# Mutating a nanobody against a phage head-tail connector protein

The target is a phage gp6-like head-tail connector protein from Limosilactobacillus: MIDTQSMLDELCLDATDETTQLITDLLSQSESIIRDSVDKTKSIASYEQDPIFIRAAKTLCTQLYYDRTLTGGMSLGLQMMINHLKGEVGADGYKPNSTV

The starting binder is a nanobody (VHH) of 122 residues: QVQLVESGGALVQPGGSLRLSCAASGFTLSTSLMRWYRQAPGKEREWVAGILGGGDWTSYEDSVEGRFTISRDDARNTVYLQMNSLKPEDTAVYYCTKLGFGSGGGGNFDYWGQGTQVTVSS

Co-folded model of the target and the binder:
């Protein structure tokens, strides 16, 4: 699990019952959205071993905090992190002949 | 594999109501960011409403807030747009979308339905 307090700190938010619940929910949603976009057959816990996944989840959480339905769109940096994760899952899950 | 099928569009009189449906398949709705867009003749597509899964967070474009309600039914994997107090300016093709990552053109919205026509006229 990504630490909620660490995310509150990144957003410069005081920890209250309301902010803690909101950020916990947004982080959980962000992890699920990213996992389902990359490979939903793998567990969240396995993705949390990848620092790119952690940064992507925090980045998405930040965007959702300020724009709950991403009306302004998703950052290119977030898209690049997701594409990187898609490449890693392909390499981990299926490894064809390495001569290519 | 992601499919979105809109239905429920019709011809209605001003002041009338419609409920649009978006049947989703190939992904879990409760973990997805879903939106409705619309496109009137000769205009660009515009965002109408959005719903973030799990938390039931919703947002609306200003001109529809208070009149339209986005919702979802996770058991049926379907998103709805309840449209009340319809006006002629609501006339458009309505599209259901799912946010995706790393797909081609047009930014961050990778999966679109075919659309359903709503016409508001007397």
């Amino acid at each position: 699990m990504i630490d909620t307090q660490s995310m509150l700190d990144e957003l410069c938010l005081d920890a209250t019952d309301e902010t803690t619940q909101l950020i916990t929910d947004l982080l959980s949603q962000s992890e699920s959205i990213i996992r389902d976009s990359v490979d939903k057959t793998k567990s969240i816990a396995s993705y949390e071993q990848d620092p790119i996944f952690i940064r992507a989840a925090k980045t998405l959480c930040t965007q959702l905090y300020y724009d709950r339905t991403l009306t302004g769109g998703m950052s290119l940096g977030l898209q690049m992190m997701i594409n990187h994760l898609k490449g890693e899952v392909g390499a981990d899950g299926y490894k064809p002949n390495s001569t290519v | 594999q992601v499919q979105l099928v809109e239905s429920g569009g019709a011809l209605v009189q001003p002041g009338g109501s419609l409920r649009l449906s978006c049947a989703a398949s190939g992904f879990t709705l409760s973990t997805s960011l879903m939106r409705w867009y619309r496109q009137a003749p000769g205009k660009e597509r515009e965002w109408v409403a959005g719903i973030l899964g799990g938390g039931d967070w919703t947002s609306y474009e200003d001109s529809v807030e208070g009149r339209f309600t986005i919702s979802r039914d996770d058991a049926r994997n379907t998103v709805y747009l309840q449209m009340n107090s319809l006006k002629p300016e609501d006339t458009a093709v309505y599209y259901c979308t799912k946010l995706g990552f790393g797909s081609g053109g047009g930014g961050n919205f990778d999966y679109w339905g075919q659309g359903t026509q709503v016409t508001v006229s007397s």

The target site is mostly helical. It mixes nonpolar residues such as L22, I33, L60, L78 and I82 with polar ones such as D25, Q29, S37 and Q79, and includes loop residues R68, T69, L70, T71 and M74.

Every structure here is modelled, and every effect on binding is a computed judgment rather than a measurement. Numbering is sequential along each chain, with no antibody scheme. Residues are the binder's unless marked as the target's, and CDR1, CDR2 and CDR3 are its variable loops. Each design mutates the template, meaning the best design so far.

## R35E and S59R

R35E reverses a charge in CDR1, and S59R adds a positive one in CDR2. The starting nanobody cannot be placed reliably on the target, so neither old residue has known partners. What happens to binding?

It likely goes down. The placement stays uncertain, leaving no contacts to explain why, and the starting template is kept.

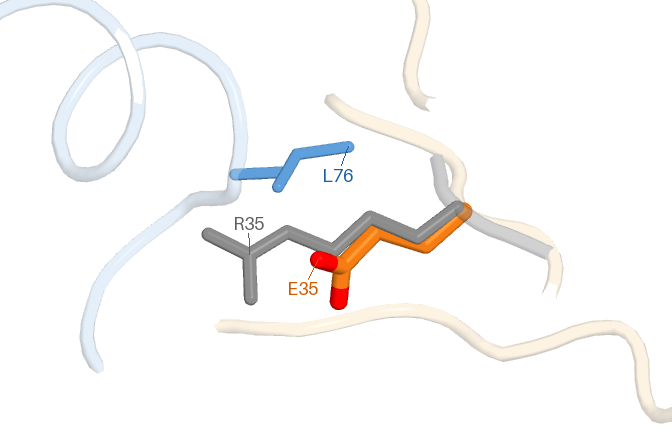
R35E near target L76, with the old binder laid onto the new pose, the old side chain gray, the new one orange and the target residue blue. Each close-up shows one of several predicted models, with close polar atoms joined by dashes; the discussion ignores those that don't recur across predictions.

## G55S and N108I

G55S gives a flexible CDR2 glycine a hydroxyl side chain, and N108I makes a polar CDR3 position hydrophobic. Neither has known partners. Suppose someone predicts a better binder than the template. Do you agree?

You should disagree, as it is predicted to bind worse. No dependable binding geometry emerges, and both mutations are dropped.

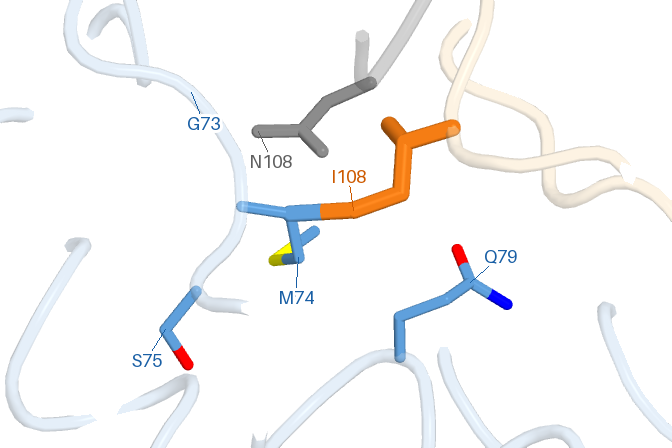
N108I with target G73, M74, S75 and Q79.

## N108L and F109Y

In CDR3, whose contacts are still unknown, N108L swaps an amide for a hydrocarbon and F109Y adds a hydroxyl to a ring. Where does this design stand relative to the template?

It falls behind in predicted binding. Its position on the target is too doubtful to suggest a cause, and the template stays.

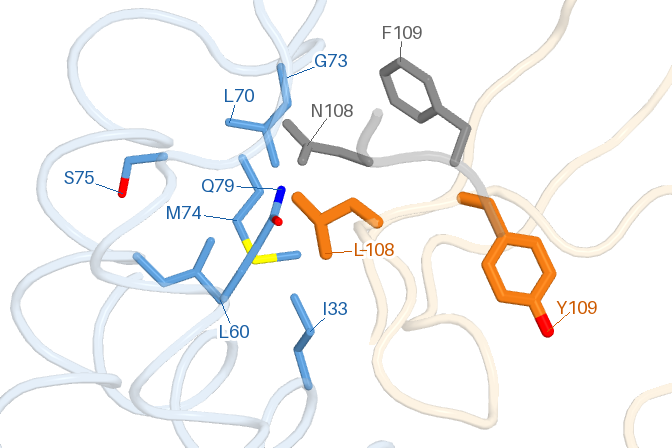
N108L and F109Y with target I33, L60, L70, G73, M74, S75 and Q79.

## L52Y and G54H

These mutations put rings into CDR2, replacing a leucine and a glycine with no established contacts. What happens to binding?

It likely weakens. The added bulk does not settle the nanobody onto a definite site, so neither mutation is carried forward.

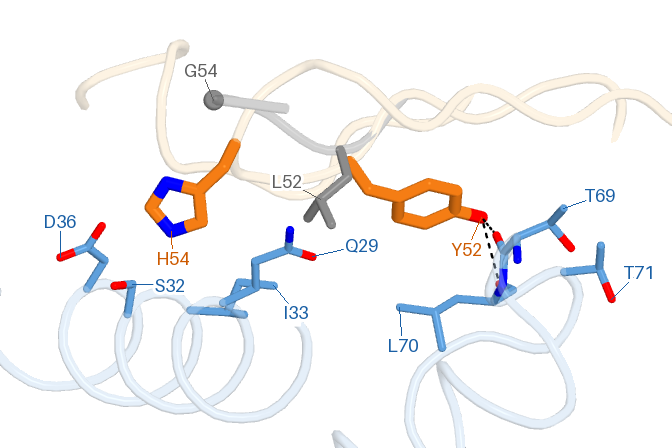
L52Y and G54H with target Q29, S32, I33, D36, T69, L70 and T71, the old binder laid onto the new pose.

## F101E

F101E trades an aromatic CDR3 side chain, whose partners are unknown, for a negatively charged one. Would you agree that this should make a better binder?

The prediction disagrees: binding is worse, and F101 stays. Losing a hydrophobic surface could be the cost, though there is no trustworthy pose to check that against.

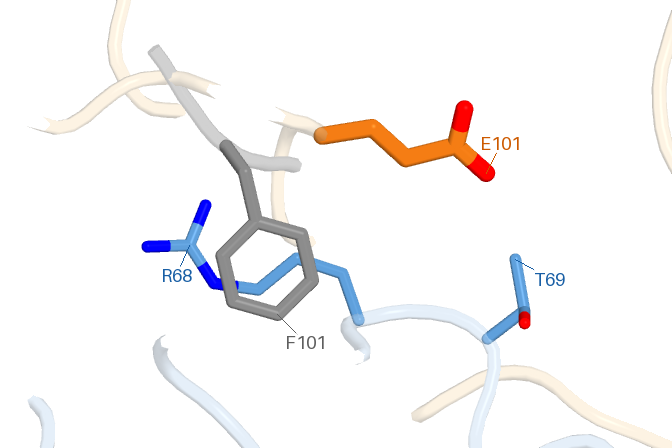
F101E with target R68 and T69, the old binder laid onto the new pose.

## N108Y and F109L

Together these move an aromatic ring one position earlier in CDR3, in a stretch with no known contacts. Can you place this design relative to the template?

It is predicted to trail, again without a reliable pose to explain it. Isoleucine, leucine and tyrosine at 108 have now all been discarded, but each came with another mutation, so the blame cannot be assigned.

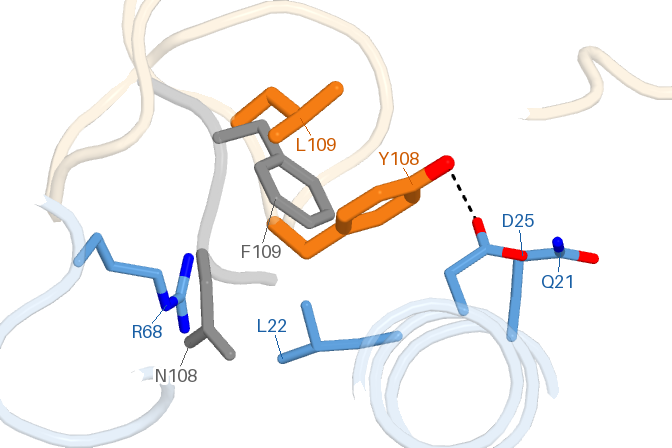
N108Y and F109L with target Q21, L22, D25 and R68, the old binder laid onto the new pose.

## G100D

G100D puts a short acidic side chain on a CDR3 glycine with no known partner. What happens to binding?

It likely goes up, and this design becomes the template. The nanobody now has an interpretable pose, yet D100 makes no consistent contact with the target. Aspartate allows fewer backbone shapes than glycine, so it may help by organizing the loop.

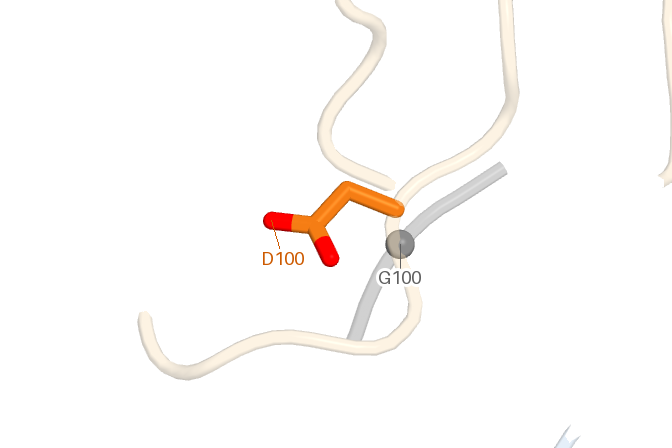
G100D, with no target residue close enough to be drawn.

## G54I and W57Y

In CDR2, G54 only grazes target Q29, while W57 lies against target L22, L26 and R68. G54I adds a branched hydrocarbon, and W57Y brings a smaller ring with a hydroxyl. Someone expects a better binder. Do you agree?

You should, since predicted binding improves greatly, and both mutations join the template. I54 rests against target D25, S28 and Q29, with a backbone hydrogen bond to that glutamine. Y57 keeps target L22 and R68 and hydrogen-bonds to target D25.

Elsewhere, D100 and F101 engage target S37, while contacts from T31, L52 and F101 to target D36, L64 and L70, respectively, disappear. A closer fit of CDR2 along the helix probably explains the gain, though the mutations cannot be credited separately.

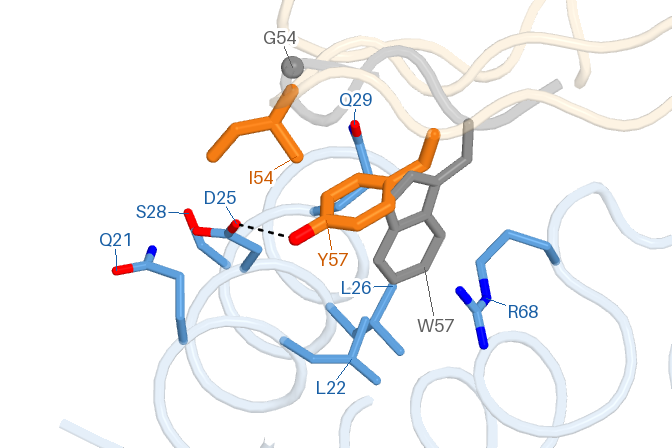
W57Y and G54I with target Q21, L22, D25, L26, S28, Q29 and R68.

## G107R and F109Y

In CDR3, G107 brushes target M74 and Q79, and F109 has no lasting partner. G107R adds a long, positive side chain and F109Y a hydroxyl. Where does this design stand against the template?

It moves ahead in predicted binding and becomes the template. Neither new side chain holds a steady contact, so direct interactions do not explain the gain. F101 picks up target L70 and L78, which suggests an indirect effect on the loop.

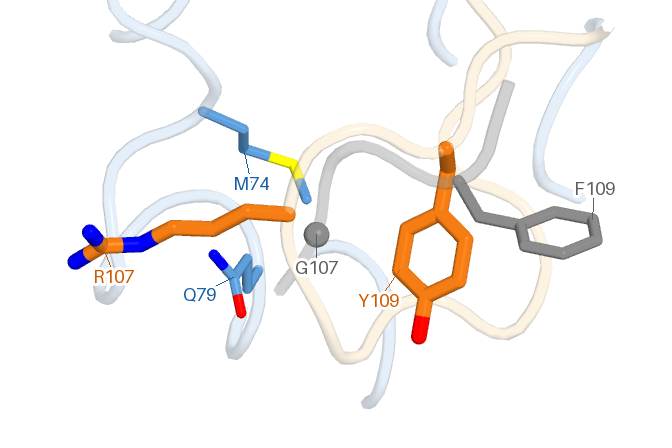
G107R and F109Y with target M74 and Q79.

## T31I and D100G

T31 in CDR1 has a backbone hydrogen bond to target Q29, and D100 in CDR3 hydrogen-bonds to target S37. T31I makes the former nonpolar, and D100G restores glycine. What happens to binding?

It likely drops sharply, so the template stays. I31 keeps the backbone bond and adds contact with target S32, but G100 lets go of target S37. Neighboring F101 loses its own backbone bond to that serine, along with target L60 and L70. A loosened CDR3 is a plausible cause, although T31I may contribute.

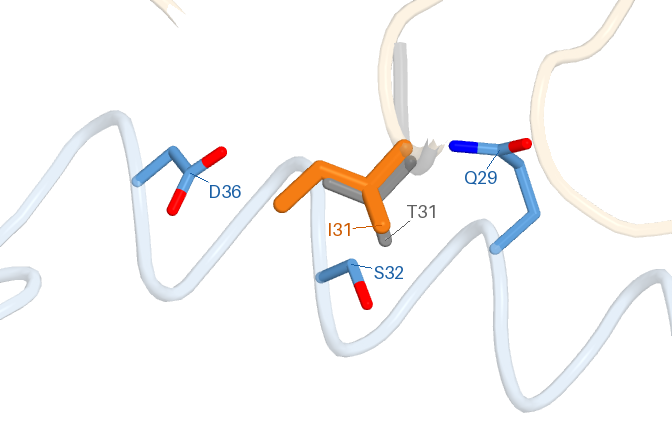
T31I with target Q29, S32 and D36.

## Y57F and G105D

Y57 in CDR2 touches target L22, D25 and R68 and hydrogen-bonds to the aspartate. Y57F removes its hydroxyl, while G105D adds an acid where CDR3 skims target M74 and Q79. Would you agree with a forecast of better binding?

The prediction is for much worse binding, and both mutations are dropped. F57 sits against target L26, Q29 and R68 with no hydrogen bond, and D105 finds no stable partner. The nanobody shifts, breaking the backbone bonds from T31 and G53 to target Q29. The tyrosine hydroxyl may hold CDR2 in register, though this pair does not isolate it.

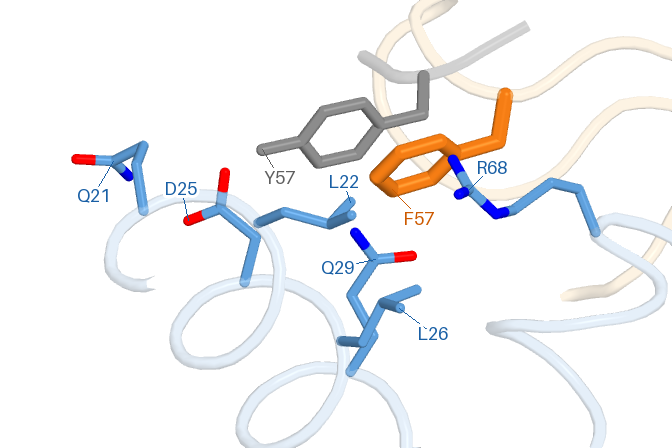
Y57F with target Q21, L22, D25, L26, Q29 and R68.

## L99F and G104E

In CDR3, L99 touches target I33, and G104 has a backbone hydrogen bond to target N83. L99F enlarges a hydrophobic side chain, and G104E adds a charge. Where would you place this design?

It is predicted to lead the template, and replaces it. F99 spans target I33, L70 and M74, while E104 keeps no regular contact. Target L70 also gains binder L33 as a neighbor and loses binder F101. The broad ring may cover this nonpolar patch more fully, but G104E could share the credit.

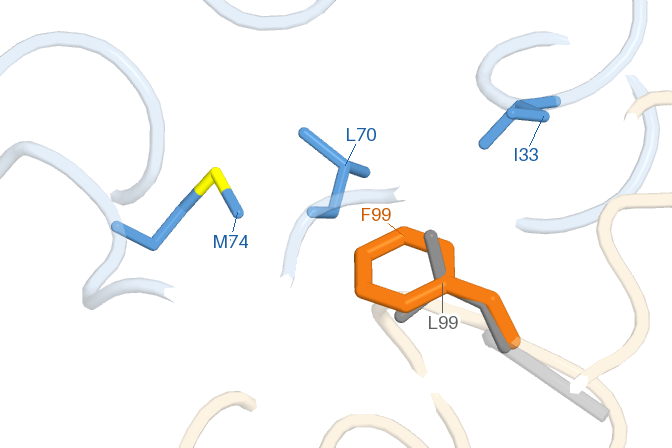
L99F with target I33, L70 and M74.

## F99L and D100G

These return two CDR3 positions to their starting residues. F99 currently covers target I33, L70 and M74, and D100 touches and hydrogen-bonds to target S37. What happens to binding?

It likely goes down, and the template is unchanged. L99 reaches the same residues as the ring did, so that reach is not unique to phenylalanine. G100 has no steady partner, and F101 loses target I33, L60 and its backbone bond to target S37. Both designs containing D100G disturb F101, suggesting that the aspartate supports its neighbor.

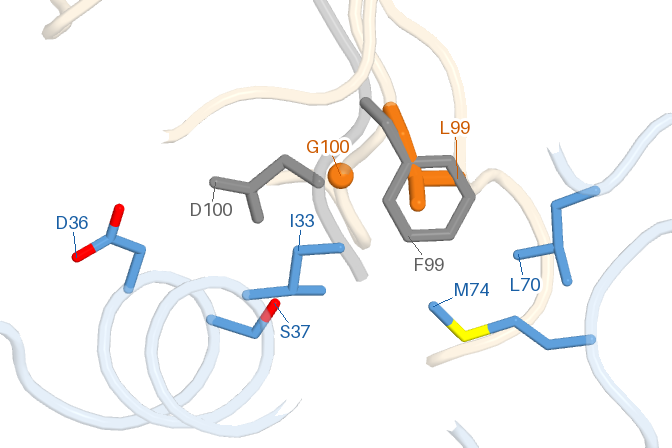
F99L and D100G with target I33, D36, S37, L70 and M74.

## L52D and F101L

L52 in CDR2 leans on target Q29, and F101 in CDR3 nestles among target I33, S37, L60, M74, L78 and I82. L52D introduces an acid, and F101L a smaller hydrophobic group. Suppose better binding is predicted. Would you agree?

You should not, because computed binding is far worse, and the design is set aside. D52 and D56 form salt bridges with target R68, but T31, I54 and Y57 each lose a contact along the helix. L101 gains target I34 while giving up target L60 and L78. The new charge pairs apparently cannot make up for the lost fit.

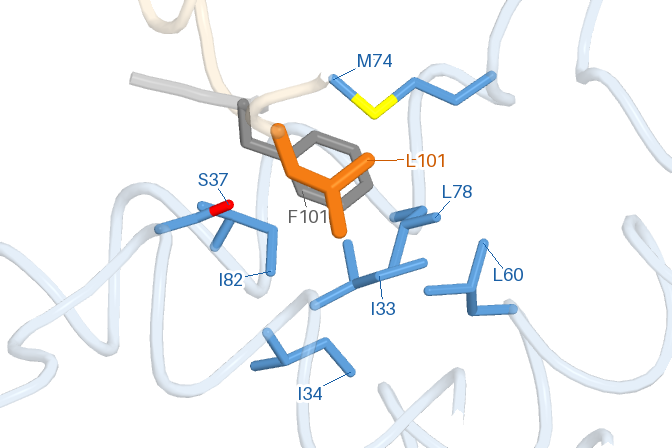
F101L with target I33, I34, S37, L60, M74, L78 and I82.

## F99M and Y109T

F99 lies over target I33, L70 and M74. In the current template, Y109 also touches target M74 and hydrogen-bonds to target Q79. These CDR3 rings become a flexible methionine and a short threonine. Where does the design stand?

It falls far behind in predicted binding, so both rings stay. M99 touches target L70 and G73 but leaves target I33 and M74, and T109 has no consistent partner, probably being too short. Hydrogen bonds from R35 to target T69 and from F101 to target S37 also vanish. Either mutation could drive the loss.

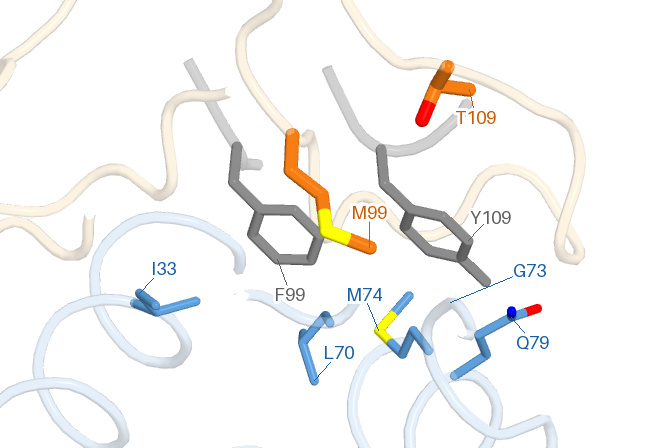
F99M and Y109T with target I33, L70, G73, M74 and Q79.

## I54L and G106S

I54L moves the branch point of the CDR2 side chain that meets target D25, S28 and Q29. G106S changes a CDR3 glycine with no steady contact. What happens to binding?

It likely falls steeply, and neither mutation is kept. L54 retains target S28 and Q29, including the backbone bond, but misses target D25. That small change hardly explains so large a drop. Isoleucine's shape may matter, or CDR3 may need glycine's freedom at 106.

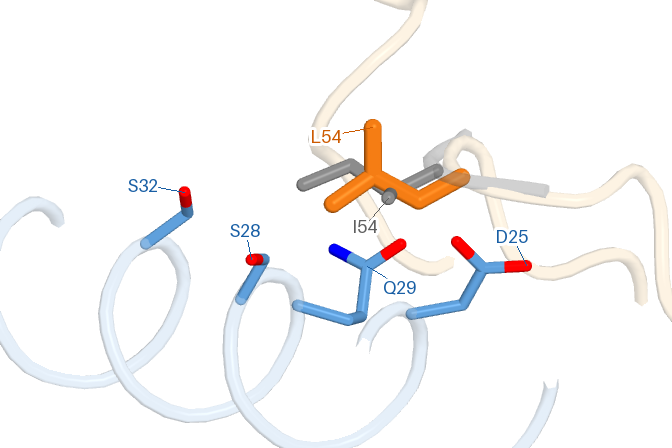
I54L with target D25, S28, Q29 and S32.

## G55Q

G55 in CDR2 makes only glancing contact with target D25, and G55Q gives it a long polar side chain. Do you agree that binding should improve?

The prediction says it gets much worse, so G55 stays. Q55 does settle against target D25, but the nanobody moves. I54 loses that aspartate, L52 loses target Q29, and T31 trades target Q29 for target S32 and D36. Glycine probably permits a loop shape or close approach that larger residues disrupt, consistent with the earlier design containing G55S.

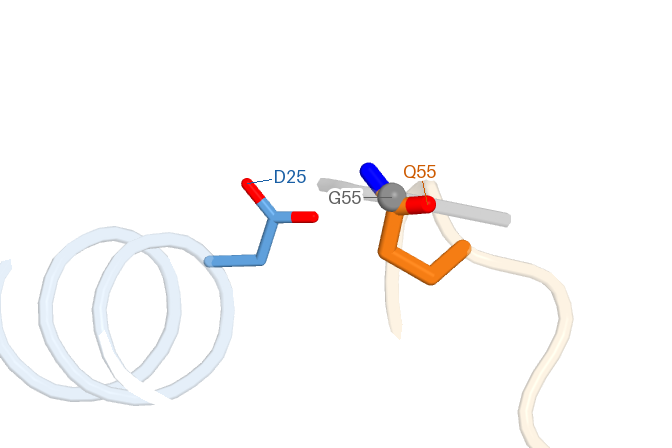
G55Q with target D25.

## L33N

L33 in CDR1 rests on target T69 and L70. L33N substitutes a polar amide of similar size. Where does this design stand relative to the template?

It is predicted to lag far behind, and L33 is kept. The nanobody can no longer be placed with confidence. An amide is costly to bury without hydrogen-bond partners, so it probably suits target L70 poorly.

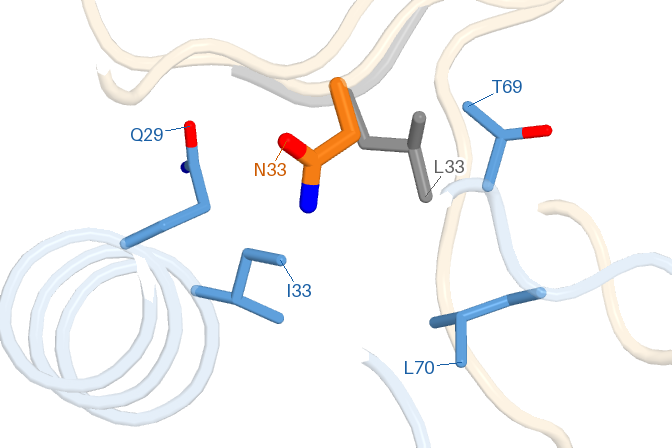
L33N with target Q29, I33, T69 and L70, the variant laid onto the earlier design's pose.

## The resulting design and what the target favors

The best design overall is the template formed by adding L99F and G104E. It also carries G54I, W57Y, G100D, G107R and F109Y, and is predicted to bind far better than the start, with a confidently modelled interface.

Its sequence is: QVQLVESGGALVQPGGSLRLSCAASGFTLSTSLMRWYRQAPGKEREWVAGILGIGDYTSYEDSVEGRFTISRDDARNTVYLQMNSLKPEDTAVYYCTKFDFGSEGGRNYDYWGQGTQVTVSS

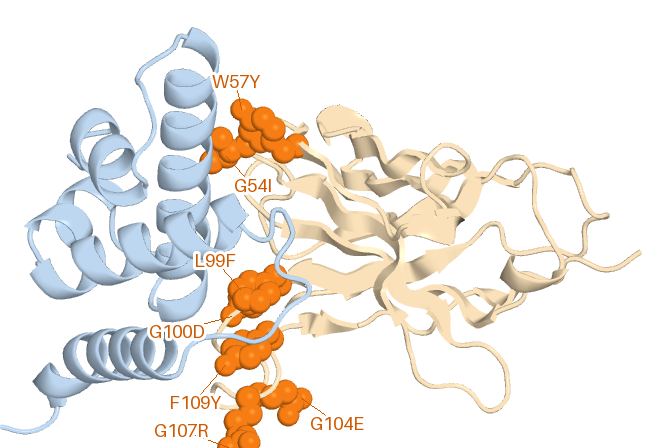
The whole final complex, with the target pale blue, the binder pale orange and the side chains that differ from the start as orange spheres.

Against the target helix bearing D25 and Q29, the predictions favor a closely fitted CDR2: leucine at 52, isoleucine at 54, glycine at 55, and a tyrosine at 57 that can hydrogen-bond to target D25. Backbone bonds from T31, G53 and I54 converge on target Q29.

In CDR3, they favor aromatic rings at 99 and 101 over the nonpolar surface around target I33 and M74, with an aspartate between them bonding to target S37. Tyrosine at 109 reaches target M74 and Q79, whereas E104 and R107 have no evident contact role. Along the target loop from T69 to T71, hydrophobic L33 and framework W47 supply packing, and R35 and S59 supply hydrogen bonds.

The predictions most directly disfavor asparagine at 33, glutamine at 55 and glutamate at 101, each tested alone. Paired mutations also argue against glycine at 100, removing the hydroxyl at 57, and giving up the CDR3 rings. A new contact, even a salt bridge, appears to be a poor trade when it loosens the hold on target Q29 or S37.